Interviewer: What is the target, and where is the binder modelled to sit?

Designer: It is a DUF4783 domain-containing protein from Bacteroidota. The binder, a nanobody, lies across a face of strands where tyrosines are flanked by charged residues. Every structure and outcome here comes from computation, not measurement.

Interviewer: The target sequence is: MKNLIFLMFLVPAIAFANNQQNNPALEAISTALGAGDVNALSKYLADNVEISIQDKEQTYAKAKAMEVLKGFFDSNKPKAFAQVHKGQSRENSDQYCIGNLSATAGSYRVYLYLKVNGSNISIQEMRFDKE

The starting nanobody is: QWQLVESGGGLVQAGGSLRLSCTASGFISSVYYVGWYRQTAGNEREWVALIIRHGIEDYADSVKGRFTISRDNAKNTVYLQMNSLKPEDTAVYYCTAERLTSGGSGRPRYWGQGTPVTVSS

A model of the two together, with the target as the first chain:
């Protein structure tokens, strides 16, 4: 005697847009770094940003920062960017990311420092140290 | 050679406190971050805490609210204050740092030799 009862298990998929998600901007920045996409990065550059490439450090206005980053990526075409550590201050007024950039000329340790002002998130500092 | 030396480990009762120190042979202000990892027998090192040069402190979920990282640049020392200790905090604790180096290839990552911490019930 067999009774085949088909229990149809209908589970609605619940998707949340979490505004406390740990940084859609940082994910976009990471994607742009891995692609060498200076135009995508420019959306997140502060008006003045400190850039250090192998200890050559200077503060640049955004337009000049884009030129510097383009020159760097032209000489070091990225293959991938991987986050190693990321986090935020207690009040989420600033954020950091430490990652590894694989590029044609070798690997770089990348250090990002971000300021958060409401919905605006901007890169204040980028450091690229060759591994 | 740039070196990190941990101290302050030992035996402590559950609920107790310890303060670990990590003293650098070079200027601690020259690092991007200092961090603490710990290792229990048979496991990989697990991240505990870090402090970056801008002052952001970050902690593993397992130690948030109990551990505090701090630094004293004048003493070339980073501290890990460990409060409300549990038997699960028993491990060898390692200090690590990444220096901001001028020029050249590769950025060294430094590890101390470790300081053992035992938390008894």
């Amino acid at each position: 005697m067999k009774n085949l009862i088909f229990l149809m298990f209908l589970v609605p998929a619940i998707a949340f847009a979490n505004n406390q998600q740990n940084n859609p901007a940082l994910e976009a920045i990471s994607t742009a770094l891995g692609a060498g996409d200076v135009n995508a990065l420019s959306k997140y550059l502060a008006d003045n940003v400190e850039i250090s490439i192998q200890d050559k450090e200077q503060t640049y206005a955004k337009a000049k920062a884009m030129e510097v980053l383009k020159g760097f990526f032209d000489s070091n075409k990225p293959k991938a960017f991987a986050q190693v550590h990321k986090g935020q201050s207690r009040e989420n007024s600033d954020q950091y990311c430490i990652g590894n950039l694989s590029a044609t000329a070798g690997s770089y340790r990348v250090y990002l420092y971000l300021k958060v002002n409401g919905s605006n998130i901007s890169i204040q500092e980028m450091r690229f140290d060759k591994e | 050679q740039w070196q990190l030396v941990e101290s302050g480990g030992g035996l402590v009762q559950a609920g107790g406190s310890l303060r670990l120190s990590c003293t650098a042979s070079g200027f601690i202000s020259s690092v991007y971050y200092v961090g603490w990892y710990r290792q229990t027998a048979g496991n990989e090192r697990e991240w505990v805490a870090l402090i970056i040069r801008h002052g952001i402190e970050d902690y593993a979920d397992s130690v948030k609210g109990r551990f505090t990282i701090s630094r004293d640049n004048a003493k070339n020392t980073v501290y890990l204050q460990m409060n409300s200790l549990k038997p699960e905090d028993t491990a060898v604790y390692y200090c690590t740092a990444e220096r901001l180096t001028s020029g050249g290839s590769g950025r060294p990552r430094y590890w101390g030799q470790g300081t053992p911490v035992t938390v008894s019930s």

Numbering runs sequentially along each chain, not by an antibody scheme. Each variant is compared with the parent sequence, the best so far.

In CDR3, binder Arg107 hydrogen-bonds to target Tyr111 and pairs with Asp129. How does R107W compare in affinity?

Designer: It is predicted to match the parent closely, so arginine stays. Tryptophan rests against target Arg109, Asp129 and Glu131 and bonds to the Asp129 backbone, perhaps offsetting the lost salt bridge.

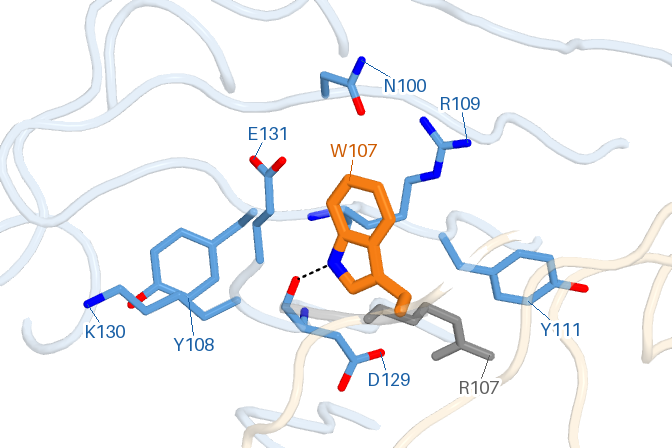
R107W near target Arg109, Tyr111 and Asp129, with the old side chain gray, the new orange and target residues blue. In every panel, a dashed line is a polar contact in that particular model; the description keeps to bonds found in a majority of the models.

Interviewer: Neighbouring binder Pro108 has no steady target contact. What happens with P108L?

Designer: Predicted binding improves, and this becomes the parent sequence. Leucine reaches target Asp129, and binder Leu100 gains a backbone hydrogen bond to target Arg127. Removing proline's constraint may let the loop settle closer.

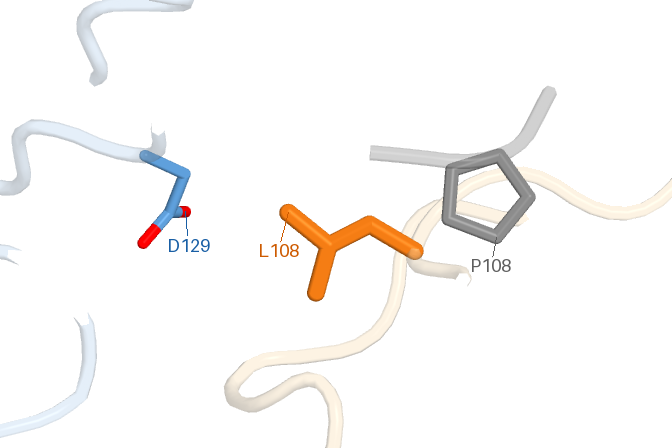
P108L beside target Asp129.

Interviewer: In CDR2, binder Leu50 touches target His85 and Tyr96, and binder Ile52 shares that tyrosine. Would L50I with I52Y hurt?

Designer: Yes, it is predicted to hurt badly, leaving no reliable pose. Crowding is plausible, but neither substitution can be blamed alone.

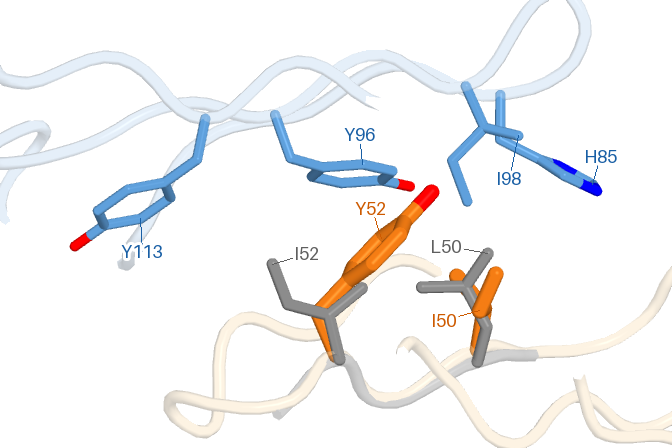
L50I and I52Y, overlaid on the parent's pose, near target His85 and Tyr96.

Interviewer: Binder His54, also in CDR2, lies against target Tyr113 and hydrogen-bonds to Glu125. Is H54R stronger or weaker?

Designer: Weaker than this parent, by prediction. Arginine keeps the target Tyr113 contact and forms salt bridges with Glu50 and Glu125, so the contacts don't explain the drop.

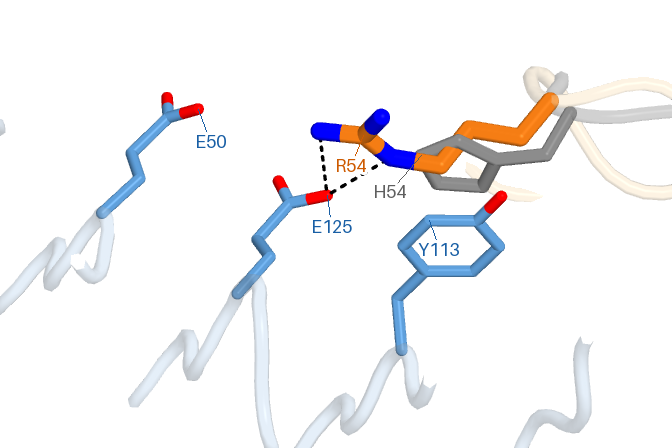
H54R with target Glu50, Tyr113 and Glu125.

Interviewer: Where does I52L with H54Y land, changing the residues against target Tyr96, Tyr113 and Glu125?

Designer: Far below the parent in the predictions. Without a dependable pose, the cause is unclear.

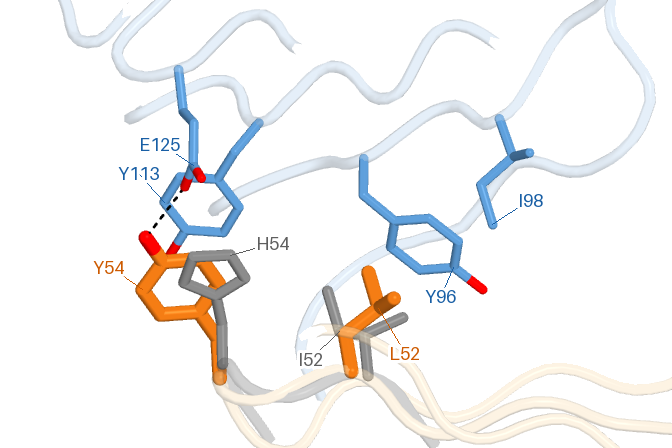
I52L and H54Y near target Tyr96, Tyr113 and Glu125.

Interviewer: Would H54G, removing the ring beside target Tyr113 and Glu125, bind less well?

Designer: Yes, it is expected to bind far less well, and its placement is uncertain. Glycine has no side chain for packing or bonding, and may loosen the loop.

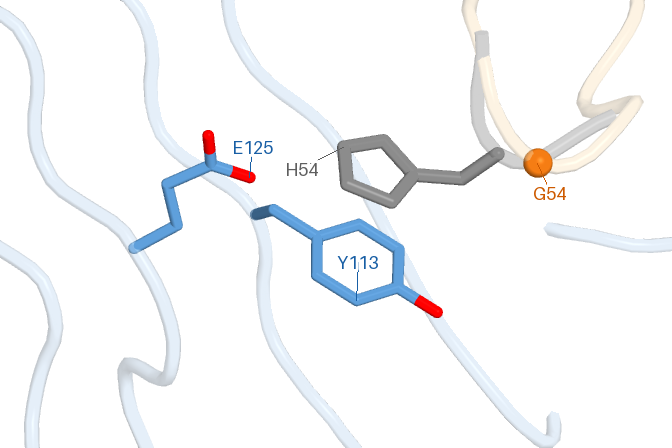
H54G, overlaid on the parent's pose, near target Tyr113 and Glu125.

Interviewer: In CDR3, binder Glu98 pairs with target Arg109 and hydrogen-bonds to Tyr111. How does E98M compare?

Designer: Its predicted affinity falls short. Methionine still touches target Arg109, but both polar interactions go and the binder shifts, suggesting the negative charge matters.

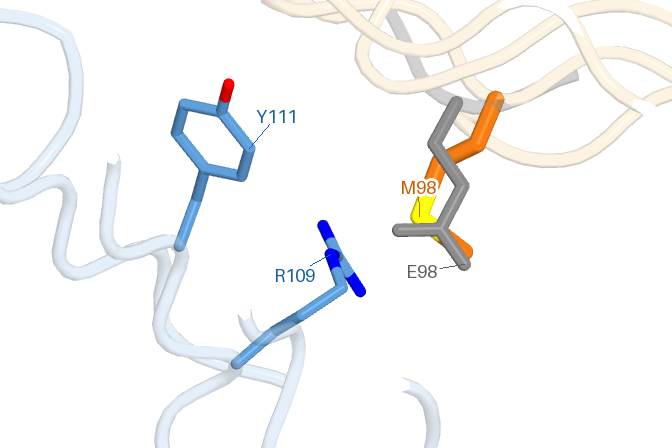
E98M beside target Arg109 and Tyr111.

Interviewer: In CDR2, binder Ile56 nestles among target Gln88, Ser89, Asp94, Gln95 and Tyr96. What happens with I56M?

Designer: Modelled binding gets weaker. Methionine touches the same residues, so isoleucine's stiffer, branched shape may simply fit better.

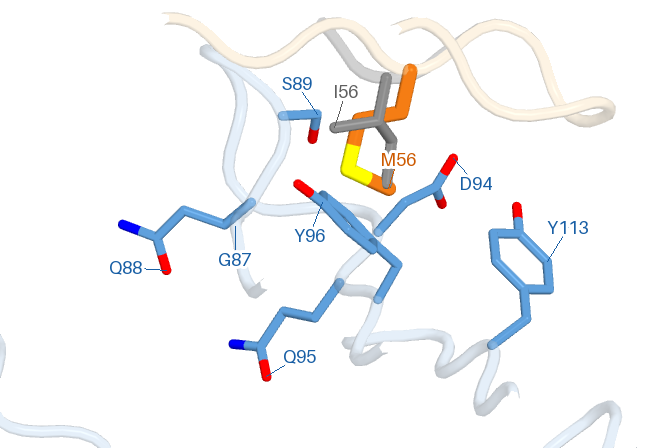
I56M among target Gln88, Asp94 and Tyr96.

Interviewer: Nearby, binder Asp58 leans on target Tyr96 and hydrogen-bonds to it. Would D58Y hurt?

Designer: Yes, the predicted loss is large, with no trustworthy pose. A bulky ring probably cannot replace the compact hydrogen-bond acceptor.

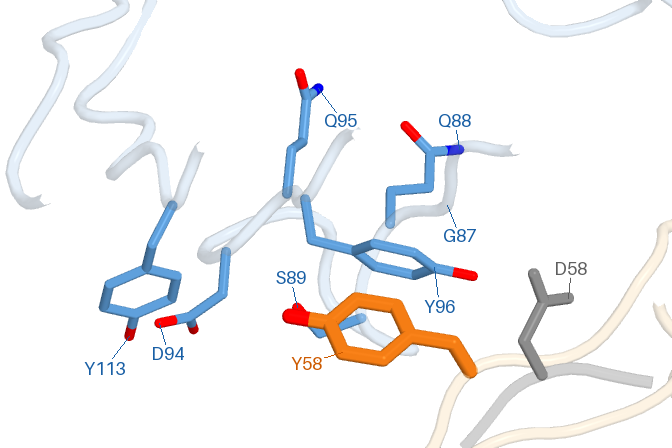
D58Y near target Gln88 and Tyr96.

Interviewer: Returning to binder Leu50, against target His85 and Tyr96, is L50N stronger or weaker?

Designer: It is computed to be weaker. Asparagine hydrogen-bonds to target Tyr96, but the pose moves, parting binder Trp47 from target His85 and binder Asp58 from target Tyr96. Nonpolar packing seems to suit this spot better.

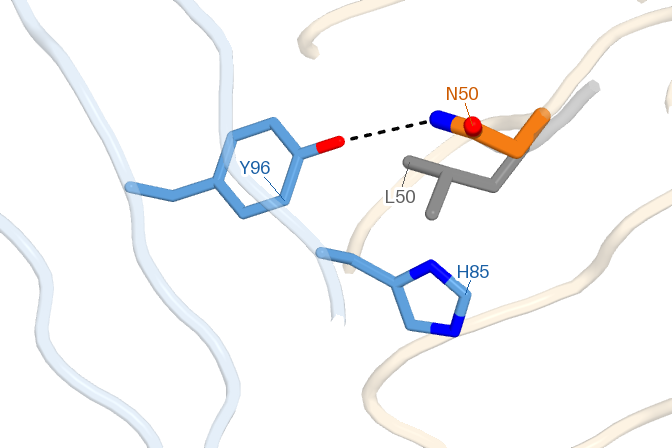
L50N beside target His85 and Tyr96.

Interviewer: And where does L50S land, replacing that same leucine?

Designer: Below the parent in predicted binding. Serine only grazes target Tyr96, and binder Glu98 loses its hydrogen bond to target Tyr111. Serine is probably too small and polar for leucine's place.

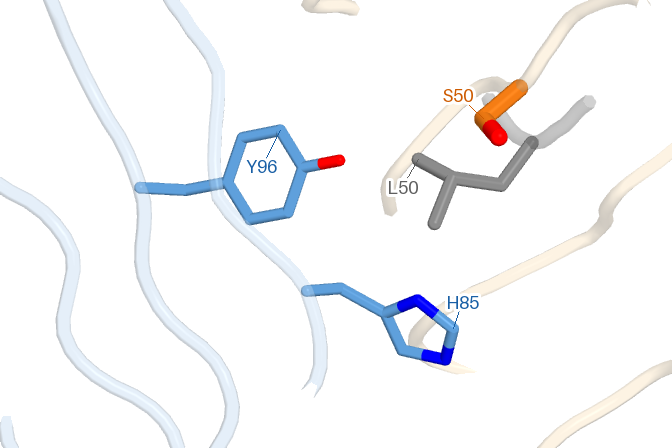
L50S beside target His85 and Tyr96.

Interviewer: Would I56G, removing the side chain between target Gln88 and Tyr96, bind less well?

Designer: Yes, far less well in the model. Glycine just brushes target Ser89 and Tyr96. Backbone hydrogen bonds to that tyrosine appear, but binder Asp58 loses its side-chain hold on it. Isoleucine's bulk likely seats the loop.

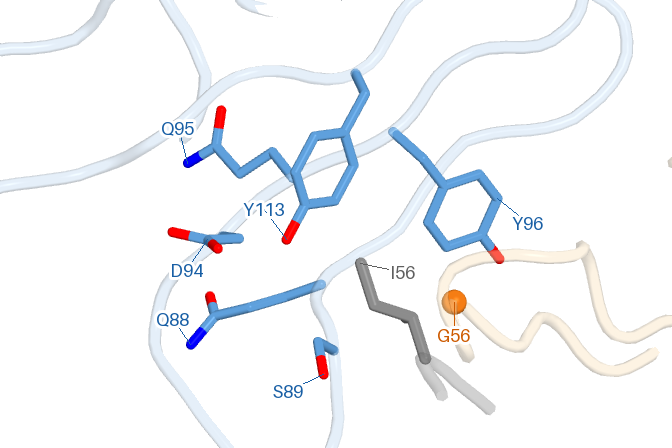
I56G near target Gln88, Ser89 and Tyr96.

Interviewer: Binder Ile56 and Asp58 both contact target Tyr96. How does I56Y with D58I compare?

Designer: It is predicted to fall far short, with no credible placement. Added bulk, a lost hydrogen bond or both could be responsible.

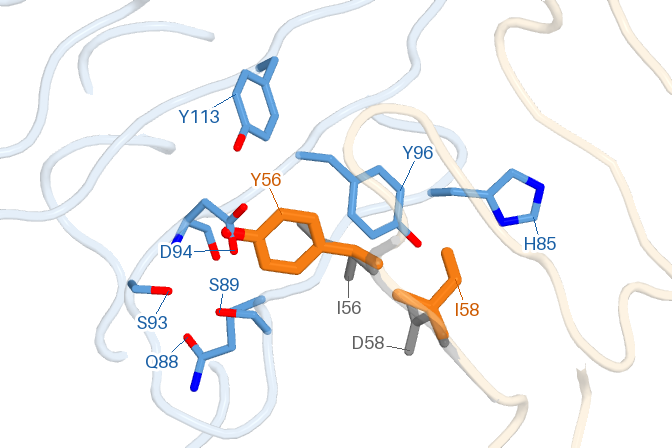
I56Y and D58I, overlaid on the parent's pose, near target Asp94 and Tyr96.

Interviewer: What happens with L50I plus I52F, at the pair covering target His85 and Tyr96?

Designer: Predicted binding gets much weaker, and the pose is unresolved. An aromatic ring at binder position 52 may be too large, though both variants with one also carry L50I.

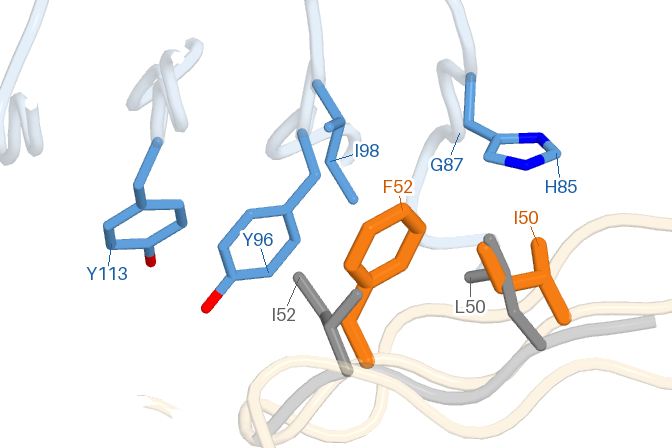
L50I and I52F near target His85, Tyr96 and Ile98.

Interviewer: Binder Arg53, in CDR2, forms a salt bridge with target Glu125. Would R53L hurt?

Designer: Yes, it is expected to. Leucine finds no lasting contact and the binder shifts, so the charge pair probably helps orient it.

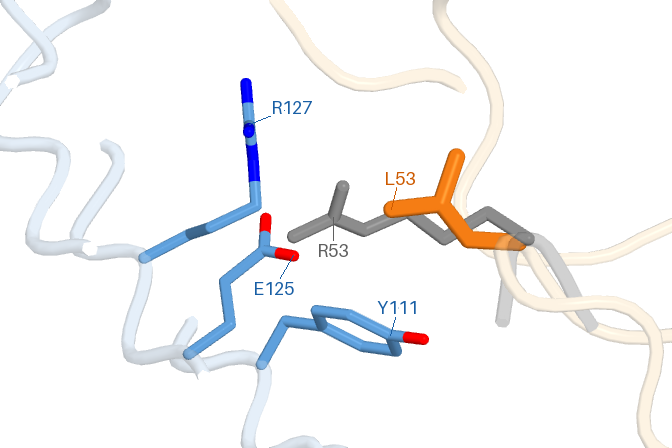
R53L near target Glu125 and Arg127, with the parent overlaid on the new pose.

Interviewer: Binder Tyr59, in CDR2, has no steady target contact, while Leu100, in CDR3, rests on target Arg127. Is Y59E with L100W stronger or weaker?

Designer: Stronger, by prediction, and both join the parent sequence. Binder Trp100 hydrogen-bonds to target Asp55 and spreads over Asp55, Arg127 and Asp129, while binder Glu59 makes no steady contact. Binder Ile52 and Arg53 now touch target Tyr111, which loses its hydrogen bond to binder Glu98. Tryptophan's broad ring and NH donor plausibly suit this patch, but no variant separates the substitutions.

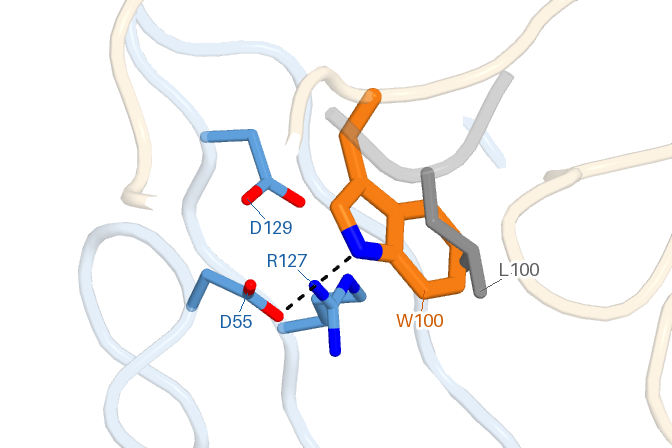
L100W near target Asp55, Arg127 and Asp129, with the previous parent overlaid on the new pose.

Interviewer: Binder Glu57, in CDR2, only skims target Gln88. Where does E57W land?

Designer: Below the parent, as computed. Tryptophan lies against target Arg90 and adds a backbone hydrogen bond, but binder Tyr32, in CDR1, loses target Arg109 and Asp129. That distant loss may outweigh the local gain.

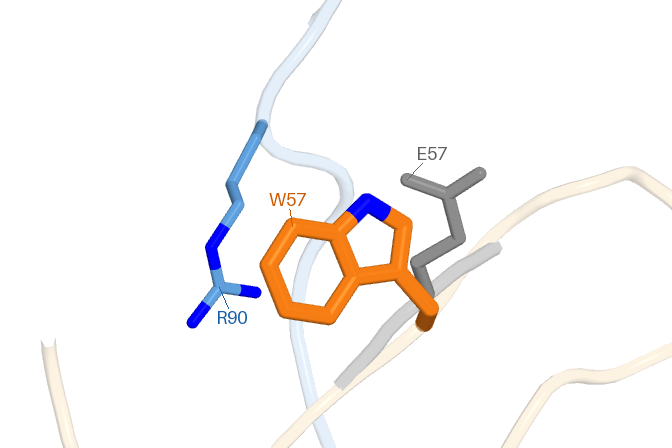
E57W beside target Arg90.

Interviewer: In this parent, binder His54 hydrogen-bonds to target Tyr111 and Glu125 and touches Tyr113. Would H54R bind less well here?

Designer: No, it is predicted to bind better, and it is kept. Arginine again bridges target Glu50 and Glu125 and rests on Tyr113, while binder Arg53 gains a backbone hydrogen bond to target Tyr111. The same salt bridges accompanied a drop earlier, so Y59E and L100W may have altered how the binder sits enough for arginine to pay off.

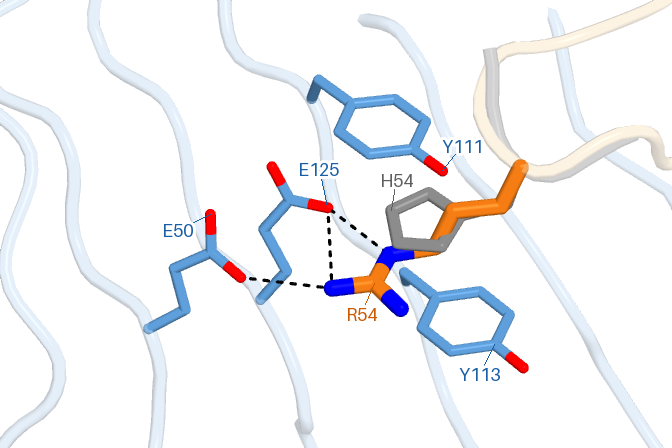
H54R with target Glu50, Tyr111, Tyr113 and Glu125.

Interviewer: Which variant is best overall?

Designer: The one combining H54R, Y59E, L100W and P108L. It is predicted to be far better than the start, with a confidently modelled interface.

Its sequence is: QWQLVESGGGLVQAGGSLRLSCTASGFISSVYYVGWYRQTAGNEREWVALIIRRGIEDEADSVKGRFTISRDNAKNTVYLQMNSLKPEDTAVYYCTAERWTSGGSGRLRYWGQGTPVTVSS

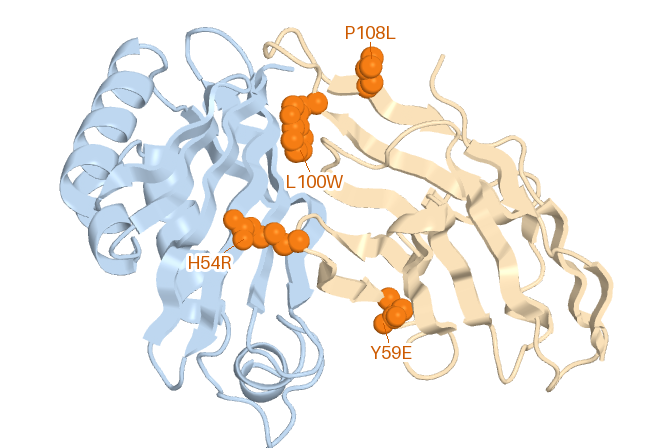
The whole final complex, with the target pale blue, the binder pale orange and side chains differing from the start as orange spheres.

Interviewer: What does this target want from a binder?

Designer: The predictions favor aliphatic side chains in CDR2: binder Leu50 on target His85, and binder Ile52 and Ile56 around target Tyr96, with binder Asp58 hydrogen-bonding to that tyrosine. They also favor complementary charges: binder Glu98 facing target Arg109, and binder Arg53 and Arg54 facing target Glu50 and Glu125, although arginine at 54 helps only once Y59E and L100W are present. In CDR3, they favor binder Leu108 over proline and, alongside Glu59, Trp100 across target Asp55, Arg127 and Asp129.

On the binder, they argue against glycine at 54 or 56, methionine at 56, small polar residues at 50, and removing the charge at 53 or 98. Every variant placing a new aromatic residue in CDR2 also fares worse, though most of those carry a second substitution.